# Designing an antibody Fv against a bacterial acyl carrier protein

Target, a bacterial acyl carrier protein: MEQIRQVIKKFILENILFEDDENALDYDDSFIEKGIIDSTGVLELVNFIEEEFSVSVDDEEMIPENLDSVNKLAGFVNKKKEN

Starting Fv: VH: QVQLVQSGAEVKKPGSSVKVSCKASGGTSKLPLVSWVRQAPGQGLEWMGWINRNLDAANYAQKFQGRVIITADESSNTAYMELNSLKSEDTAVYYCAKRADSSESSVPIYSLGAFTIWGQGTMVTVSS VL: DIVLTQTPLSLPVSLGDQASISCRSSQSHLYSYRPIYVHWYLQKPGQSPKLLIYKTSNRLSGVPDRFSGSGSGTDFTLKISRVEAEDLGVYFCSQGGPGGRVTFGAGTKLELK

Structure prediction before any mutation:
């Protein structure tokens, strides 16, 4: 779980935000509400998640409950890997 | 099995608009993410954009930005593509397409842009 | 956007020949760490495209094993070991990446000599 969160946070900071400061993104920050990642950026996260963790994200699973924070993404990835 | 059924062929005048529908049926019948692709006669495929209904978001190819509007109606499992300010160069077959659900265990990992399910196509002819 | 260049644009063959179709990408990665993958479609006259190969080398269920995909970096290839009549048509490569943005190659027409 913590390893998954760290991988996701690093990706977002380096590739989406272009930010060195780890305090720029908290694990519970809403991507959409805080304007950190727009809705197209969420699809970029899906592509990263599928490749990095070898999981599939169904189109019906692309909902904010699964995708809208580092913690939500990590929880979703962990669930997909256990199945 | 999910099928995508599109609205019928249309003949349009330059400067007008067209709105093509794409309805899912069979299987779970939802269209949370669908893309639109067109093909002019004798030409290649051009991706136009997608809509993600669950994220309430759409993304368009730069070529079509400002002229295309992609929408979806979850209650009818129907997506729409509207192309405005039509020109003769917009004469094409318009397809809706989606990737398969990962619950089909024969394909362990899908990628965005690997479209396994296509509509039958809608011919739009723009002529004066 | 990523440009995919297919060669040849027309590939005349005899039945039983081996066929090879190339797809070259304008860049090797979608993101700083993610390599490009290509997908391969066959479109027969009057039909929608049909996916054959996804993520460069993975055949869809029901696609004959005479089809194979390979490649990495900027260079990708679709091979057909022994062309059959049902294989004739236009082949497209595509890629899908960040933001769900898709591009296609111009197509390669596989046709009888």
């Amino acid at each position: 779980m913590e390893q998954i969160r760290q991988v996701i946070k690093k990706f977002i900071l380096e590739n989406i935000l272009f930010e060195d400061d780890e305090n720029a993104l908290d694990y519970d920050d809403s991507f959409i509400e805080k304007g950190i990642i727009d809705s197209t950026g969420v699809l970029e996260l899906v592509n990263f998640i599928e490749e990095e963790f070898s999981v599939s994200v169904d189109d019906e699973e692309m909902i904010p409950e699964n995708l809208d924070s580092v913690n939500k993404l990590a929880g979703f990835v962990n669930k997909k890997k256990e199945n | 099995q999910v099928q995508l059924v599109q609205s019928g062929a249309e003949v349009k005048k330059p400067g007008s608009s067209v709105k093509v529908s794409c309805k899912a049926s069979g299987g779970t019948s939802k269209l949370p993410l669908v893309s639109w692709v067109r093909q002019a006669p004798g030409q290649g495929l051009e991706w136009m954009g997608w809509i993600n209904r669950n994220l309430d978001a759409a993304n368009y190819a730069q070529k079509f930005q400002g002229r295309v509007i992609i929408t979806a109606d979850e209650s009818s499992n129907t997506a729409y593509m509207e192309l405005n300010s039509l020109k003769s160069e917009d004469t094409a077959v318009y397809y809706c397409a989606k990737r398969a659900d990962s619950s089909e265990s024969s394909v362990p990992i899908y990628s965005l842009g690997a479209f396994t399910i296509w509509g039958q196509g809608t011919m739009v002819t723009v002529s004066s | 956007d990523i440009v995919l260049t297919q060669t040849p644009l027309s590939l005349p063959v005899s039945l039983g020949d081996q066929a090879s179709i190339s797809c070259r990408s304008s860049q090797s990665h979608l993101y700083s760490y993610r390599p490009i993958y290509v997908h391969w479609y066959l479109q027969k006259p009057g039909q929608s495209p049909k996916l054959l190969i996804y993520k460069t080398s993975n055949r869809l269920s029901g696609v004959p094993d005479r089809f194979s995909g390979s490649g990495s970096g900027t260079d990708f290839t679709l091979k057909i070991s022994r062309v059959e009549a049902e294989d004739l048509g236009v082949y497209f490569c595509s890629q899908g990446g960040p933001g769900g943005r898709v591009t296609f190659g111009a197509g390669t027409k596989l046709e009888l000599k």

Binder residues carry H: for the heavy chain or L: for the light chain, and target residues have no prefix. Numbering is sequential along each chain.

The site is largely helical. It combines hydrophobic residues, including Val42, Leu43, Val46, Met62 and Ile63, with many acids: Glu44, Glu50, Glu51 and the run of Asp58, Asp59 and Glu60.

Every structure here, and every gain, loss or tie in binding, is computed rather than measured. Each design is made from and compared with the incumbent, the best design so far.

## The Leu43 helix and the acidic run

Design 1. Is binding stronger or weaker with H:Leu33 to Phe, in CDR-H1?

Result: Stronger, by prediction, and this becomes the incumbent. Leucine lies against Asp59 and Met62; phenylalanine keeps both and also reaches Leu43. The larger ring probably covers more hydrophobic surface, though several contacts elsewhere shift too.

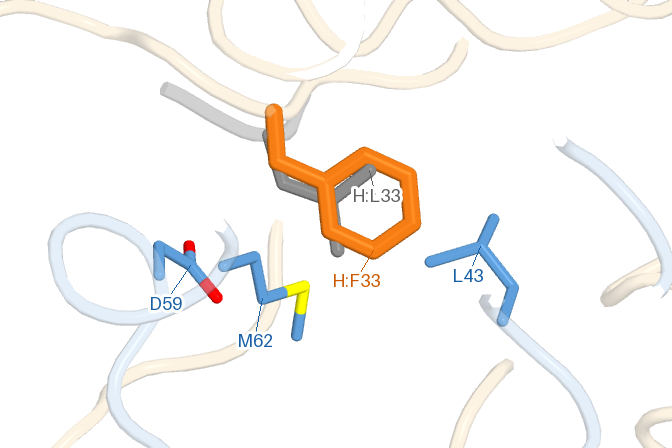
H:Leu33 to Phe beside Leu43, Asp59 and Met62, with the old side chain gray, the new one orange and target residues blue. Here and below, any dashes link polar atoms that lie close in one sampled model; the description keeps to bonds found in a majority of the models.

Design 2. Say whether H:Asn59 to Tyr, in CDR-H2, raises binding.

Result: It doesn't; predicted binding is about flat, and the incumbent stays. Asparagine only grazes Thr40, whereas tyrosine rests against it. Closer contact with this small side chain apparently adds little.

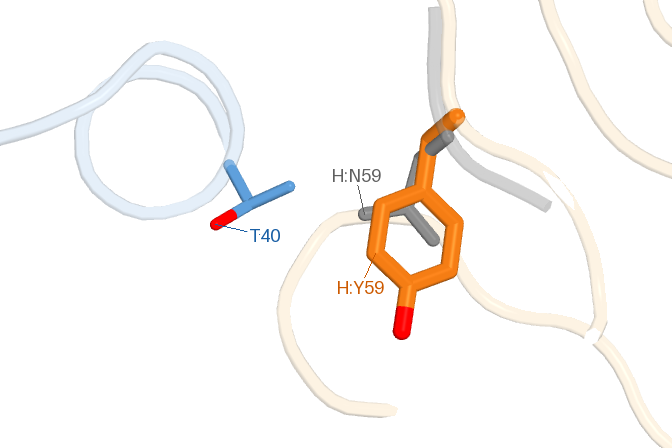
H:Asn59 to Tyr beside Thr40.

Design 3. Can you make L:Pro98 to Ala, in CDR-L3, without losing binding?

Result: Yes, binding is expected to improve, and the mutation is kept. Both residues merely brush Glu44, so contacts do not explain the gain. Removing proline's backbone constraint may let the loop settle more comfortably.

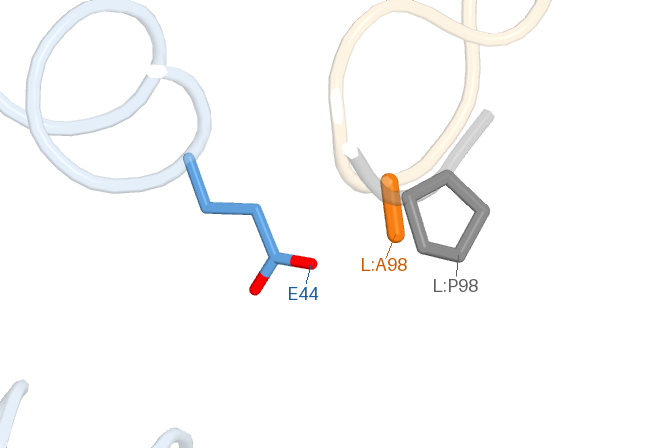
L:Pro98 to Ala beside Glu44.

Design 4. Is H:Leu31 to Gln, in CDR-H1, likely to make the binder stickier?

Result: No, it is predicted to be far less sticky, and leucine stays. Leucine hardly meets Glu60, yet with glutamine the complex cannot be modelled reliably. The leucine may support the loop's shape, a job a polar side chain could do poorly.

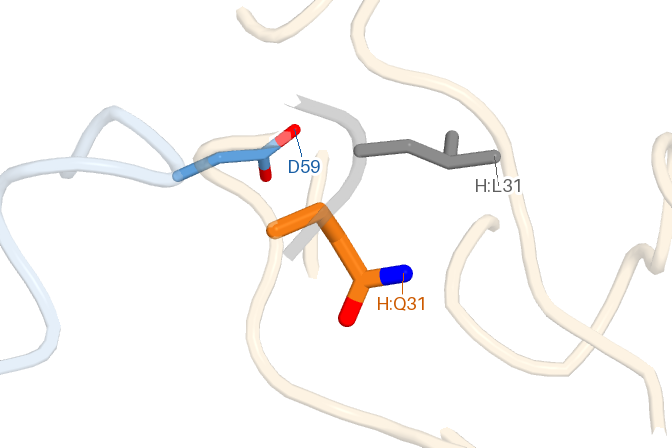
H:Leu31 to Gln, shown with Asp59.

Design 5. Sort this combination as stronger, weaker or unchanged: H:Pro32 to Ala in CDR-H1, with H:Asp101 to Asn and H:Ser102 to Tyr in CDR-H3.

Result: A stronger predicted binder, and all three mutations carry forward. H:Asp101 holds a negative charge near Asp58 and Asp59; asparagine removes it while keeping the hydrogen bond to the Asp59 backbone. H:Tyr102 gives up serine's side-chain bond to Asp58, keeps the backbone one and leans on Ser56. H:Ala32 touches Asp59 and Glu60 more lightly than proline does.

Nearby, H:Arg53 gains a salt bridge to Glu60, while H:Arg99 loses one to Asp59. Reduced repulsion is a plausible benefit, but this design alone cannot divide the credit.

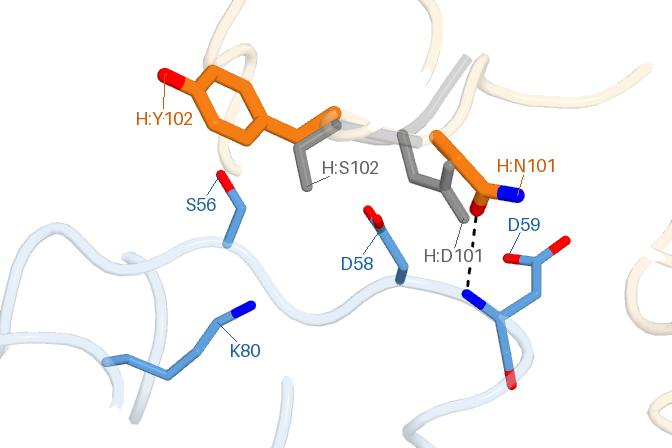
H:Asp101 to Asn and H:Ser102 to Tyr, with Ser56, Asp58, Asp59 and Lys80.

## The Met62 patch and the Ser54 loop

Design 6. Choose a label for H:Leu55 to Tyr, in CDR-H2: beneficial, detrimental or neutral.

Result: Beneficial in the prediction, giving a new incumbent. Leucine contacts Val42 and Met62, and tyrosine extends this to Ile32, Ile63 and Pro64. Broader coverage of the hydrophobic patch seems to outweigh the loss of the H:Arg53 salt bridge and of hydrogen bonds from H:Asn54.

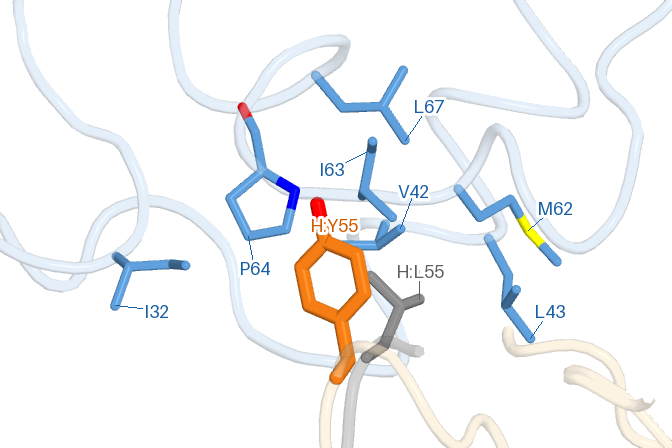
H:Leu55 to Tyr among Ile32, Val42, Leu43, Met62, Ile63, Pro64 and Leu67.

Design 7. Pick the word for binding after H:Tyr110 to Phe, in CDR-H3: stronger or weaker?

Result: Neither; computed binding is about equal, so tyrosine stays. Phenylalanine lies against the same Glu50, Ser54, Val55 and Ser56 but cannot hydrogen-bond to the Ser54 backbone. That bond appears dispensable while the ring remains.

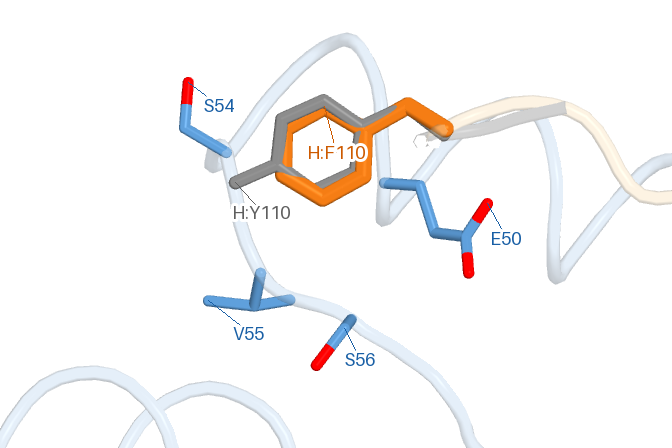
H:Tyr110 to Phe beside Glu50, Ser54, Val55 and Ser56.

Design 8. Say whether H:Tyr55 to Phe raises binding.

Result: It doesn't; it lowers predicted binding and is not kept. Phenylalanine retains all of tyrosine's packing partners and adds Leu67, so the contacts do not account for the drop. The hydroxyl may suit a partly solvated position. Evidently the same chemical change can matter at one position and not at another.

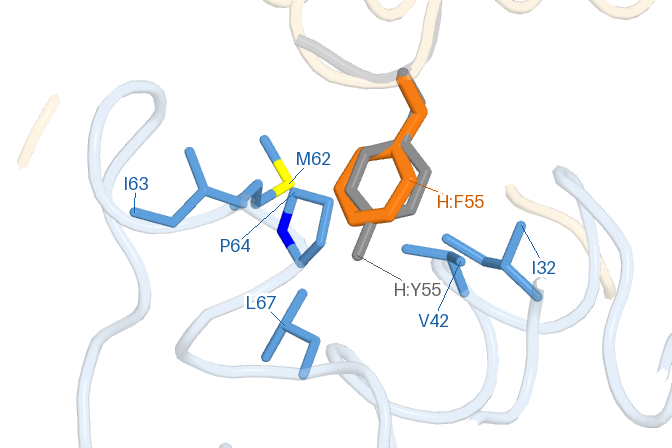
H:Tyr55 to Phe among Ile32, Val42, Met62, Ile63, Pro64 and Leu67.

## CDR-H3 and the light-chain edge

Design 9. Can you combine H:Ser103 to Thr, L:Tyr33 to Phe and L:Ala98 to Gly without losing binding?

Result: No, predicted binding drops sharply, and the incumbent stands. In CDR-H3, threonine loses the hydrogen bonds that serine's backbone and side chain make to Asp58. In CDR-L1, phenylalanine leaves tyrosine's place against Phe11 and only skims Asn15. L:Gly98 gains a backbone bond to Glu44, while H:Phe33 loses its packing against Asp59 and Met62. The losses plausibly dominate, but no single mutation can be blamed.

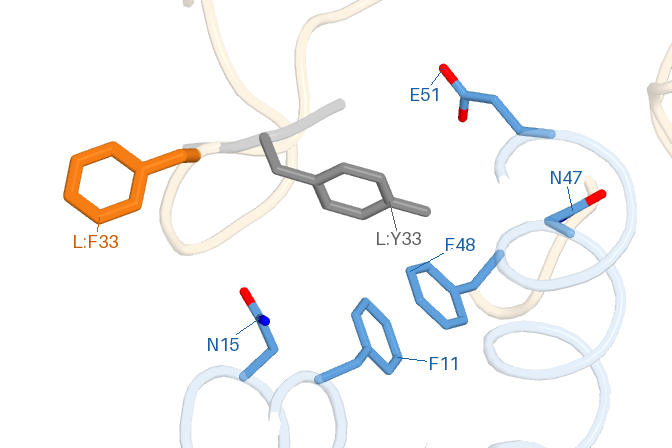
L:Tyr33 to Phe, with Phe11, Asn15, Asn47, Phe48 and Glu51.

Design 10. Is H:Ser111 to His, in CDR-H3, likely to make the binder stickier?

Result: No, it is modelled as much less sticky, and serine stays. Serine grazes Glu50 and histidine grazes Asn47, but the neighbours change more: H:Tyr110 lets go of Ser54, and H:Leu112 of Val46. The bulkier residue probably displaces this stretch of the loop.

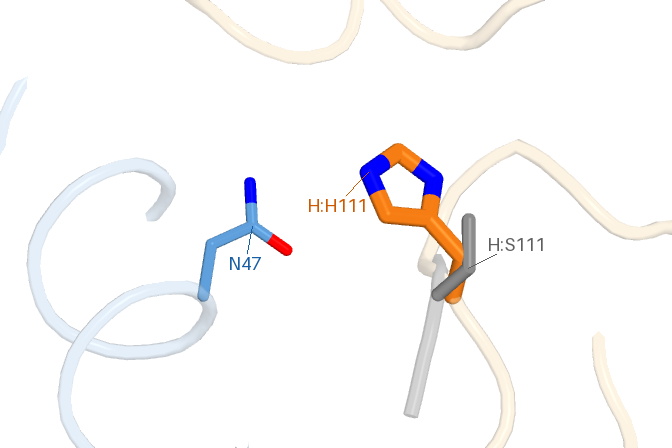
H:Ser111 to His beside Asn47.

Design 11. Sort the combination of H:Lys98 to Tyr, H:Tyr102 to Lys and L:Ala98 to Asn: stronger binder, weaker binder or no change?

Result: A far weaker predicted binder, which is set aside. In the incumbent's CDR-H3, H:Lys98 forms a salt bridge with Asp59, and H:Tyr102 engages Ser56 and Asp58; L:Ala98 scarcely reaches Glu44. The variant yields no trustworthy complex, so its contacts are unknown. Losing the salt bridge may contribute, and a lysine elsewhere in the loop does not rescue the combination.

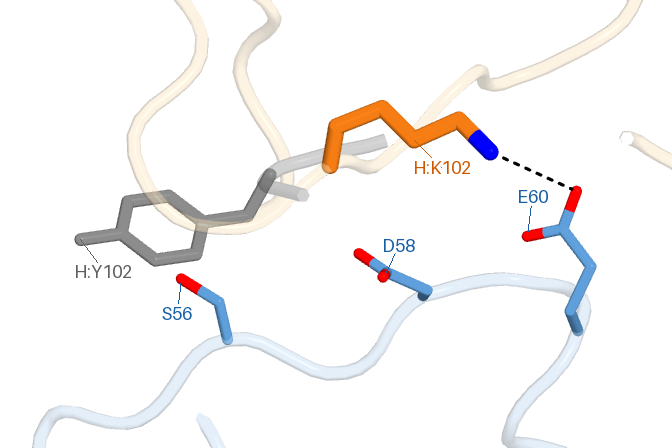
H:Tyr102 to Lys, with Ser56, Asp58 and Glu60.

Design 12. Label H:Tyr110 to Asp, L:Gly99 to Asp and L:Gly100 to Asp, taken together: beneficial, detrimental or neutral?

Result: Strongly detrimental by prediction, and none is kept. H:Asp110 gives up the ring's packing along Ser54 to Ser56 and only brushes Glu50. In CDR-L3, L:Asp99 trades glycine's backbone bond to Glu44 for contact with Leu43, while L:Asp100 loses even glycine's faint touch on Leu43 and Glu44. Extra negative charge probably suits this acidic surface poorly, although the individual effects are not separated.

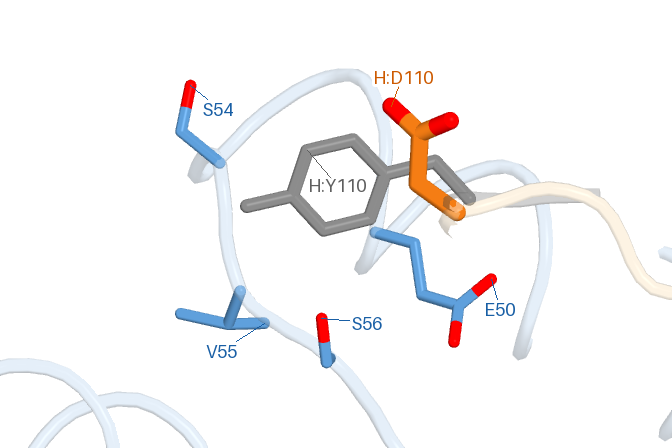
H:Tyr110 to Asp, with Glu50, Ser54, Val55 and Ser56.

## The hydrophobic surface around Leu43 and Met62

Design 13. Is binding stronger or weaker with H:Phe33 to Lys?

Result: Far weaker, by prediction, so phenylalanine stays. The ring spans Leu43, Asp59 and Met62, whereas the lysine variant cannot be placed on the target with confidence. Although lysine could in principle pair with Asp59, the hydrophobic neighbours seem to set this position's preference.

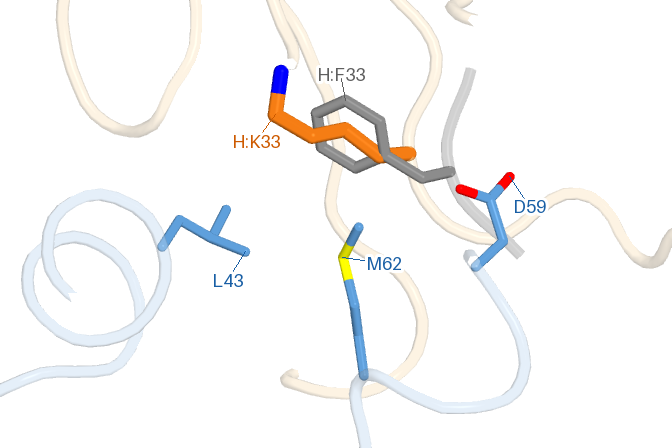
H:Phe33 to Lys, with Leu43, Asp59 and Met62.

Design 14. Say whether H:Tyr55 to Trp raises binding.

Result: It doesn't; computed binding falls steeply, and tyrosine stays. Tryptophan keeps the existing partners, reaches Leu67 and hydrogen-bonds to the Met62 backbone, so its contacts leave the loss unexplained. Since tyrosine also beats leucine and phenylalanine, the position may favor a single ring with a polar tip.

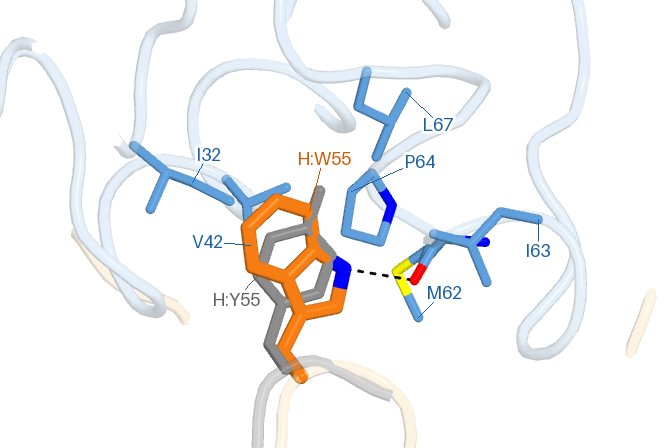
H:Tyr55 to Trp among Ile32, Val42, Met62, Ile63, Pro64 and Leu67.

Design 15. Can you make H:Trp50 to Phe, in CDR-H2, without losing binding?

Result: No, a large drop is expected, and tryptophan is retained. Tryptophan covers Thr40 and Leu43, while phenylalanine reaches only Leu43. H:Tyr55 also loses Met62, and H:Tyr110 loses Ser54. Despite some new polar contacts elsewhere, the smaller ring may seat the binder less well.

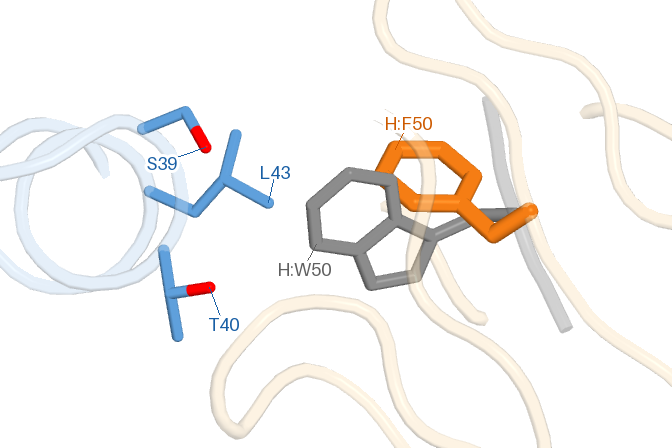
H:Trp50 to Phe beside Ser39, Thr40 and Leu43.

Design 16. Is H:Leu112 to Phe, in CDR-H3, likely to make the binder stickier?

Result: No, predicted binding is essentially unchanged, and the incumbent stays. Leucine already meets Leu43, Val46 and Met62; phenylalanine keeps these and adds Asn47. Either hydrophobic side chain seems to fill the space adequately.

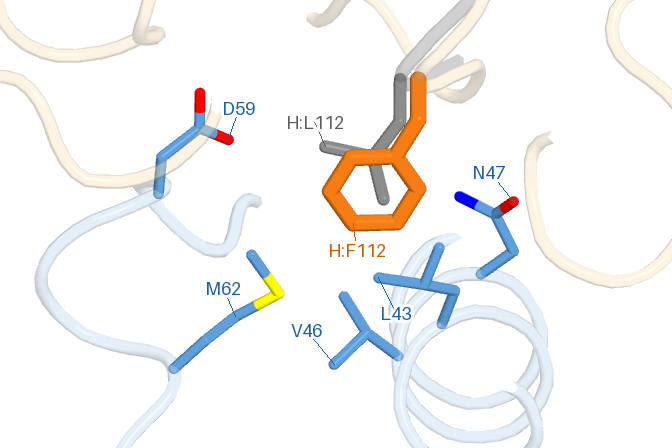
H:Leu112 to Phe among Leu43, Val46, Asn47, Asp59 and Met62.

## Asp58, Asp59 and their neighbours

Design 17. Sort H:Asn101 to Asp into a bin: stronger binder, weaker binder or no change.

Result: A much weaker binder in the prediction, so asparagine stays. Aspartate preserves the packing and the hydrogen bond to the Asp59 backbone, but returns a negative charge beside Asp58 and Asp59. The side chains are nearly the same shape, which points to repulsion. This reversal isolates one mutation from design 5 and supports its value, while leaving the other two unresolved.

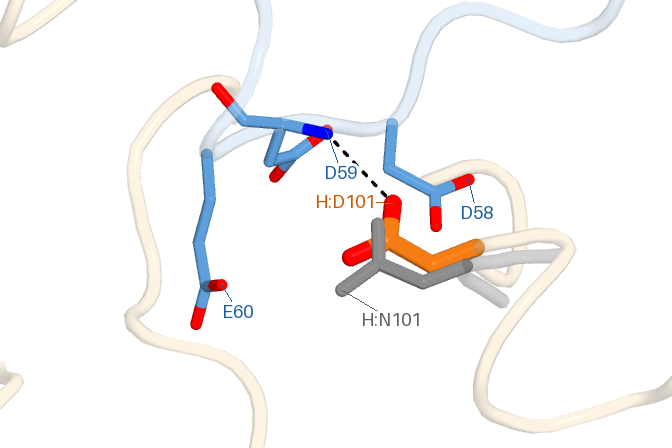
H:Asn101 to Asp beside Asp58, Asp59 and Glu60.

Design 18. Choose one label for H:Asn54 to Tyr, H:Tyr102 to Asp and L:Tyr37 to Thr together: beneficial, detrimental or neutral.

Result: Highly detrimental to modelled binding, and the incumbent holds. In CDR-H2, H:Tyr54 adds Met62 to asparagine's contact with Ile63. H:Asp102 gains a hydrogen bond to Ser56 but brings like charge near Asp58, and adjacent H:Ser103 loses its bonds to that acid. In CDR-L1, L:Thr37 loses tyrosine's slight contact with Glu51. Repulsion is again a reasonable suspect, though it is not isolated here.

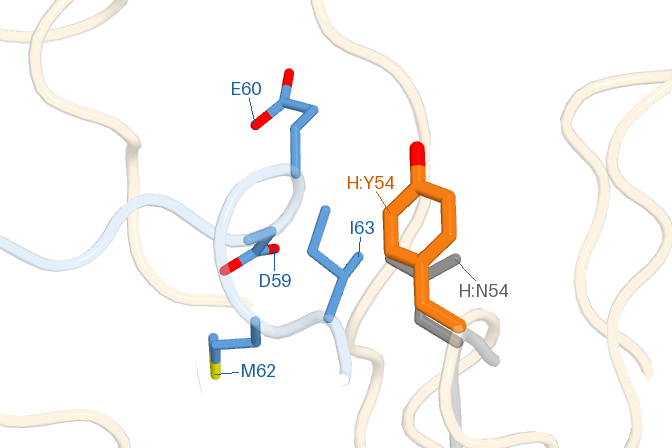
H:Asn54 to Tyr, with Asp59, Glu60, Met62 and Ile63.

## The whole interface

The best design overall is design 6, which has a confidently modelled interface and is predicted to bind far better than the start. It carries H:Pro32 to Ala, H:Leu33 to Phe, H:Leu55 to Tyr, H:Asp101 to Asn, H:Ser102 to Tyr and L:Pro98 to Ala.

Final Fv: VH: QVQLVQSGAEVKKPGSSVKVSCKASGGTSKLAFVSWVRQAPGQGLEWMGWINRNYDAANYAQKFQGRVIITADESSNTAYMELNSLKSEDTAVYYCAKRANYSESSVPIYSLGAFTIWGQGTMVTVSS VL: DIVLTQTPLSLPVSLGDQASISCRSSQSHLYSYRPIYVHWYLQKPGQSPKLLIYKTSNRLSGVPDRFSGSGSGTDFTLKISRVEAEDLGVYFCSQGGAGGRVTFGAGTKLELK

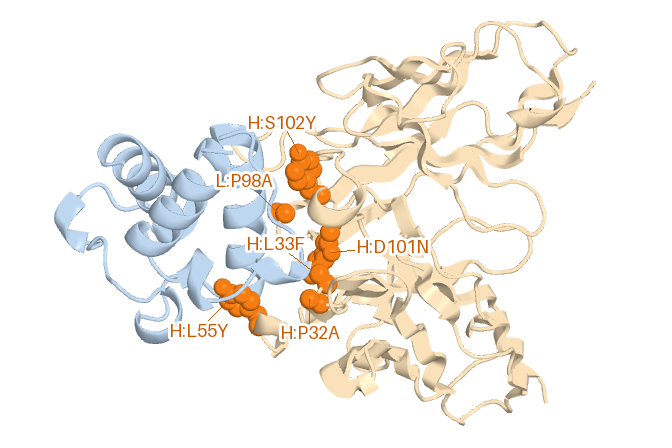
The final complex, with the target pale blue, the binder pale orange and side chains that differ from the start as orange spheres.

The predictions favor well-fitted aromatic side chains over the surface around Leu43 and Met62: H:Phe33, H:Trp50 and H:Tyr55. Leucine and phenylalanine serve about equally at H:112, as do tyrosine and phenylalanine at H:110, against the Ser54 loop.

Around the acids, they favor neutral hydrogen-bond donors, most clearly H:Asn101. The best design also holds Asp58 with H:Ser103 and the H:Tyr102 backbone, and forms salt bridges from H:Lys98 to Asp59, H:Arg99 to Glu50, L:Arg34 to Glu44 and L:Lys55 to Glu51, though none of these positions is tested alone.

They disfavor negative charge near Asp58 and Asp59, lysine at H:33, a smaller ring at H:50, and phenylalanine or tryptophan at H:55. Added contact does not guarantee a predicted gain, and residues that hardly meet the target can still matter: H:Leu31, H:Ser111 and L:Ala98 are each preferred to the alternative compared singly, possibly because they shape the loops.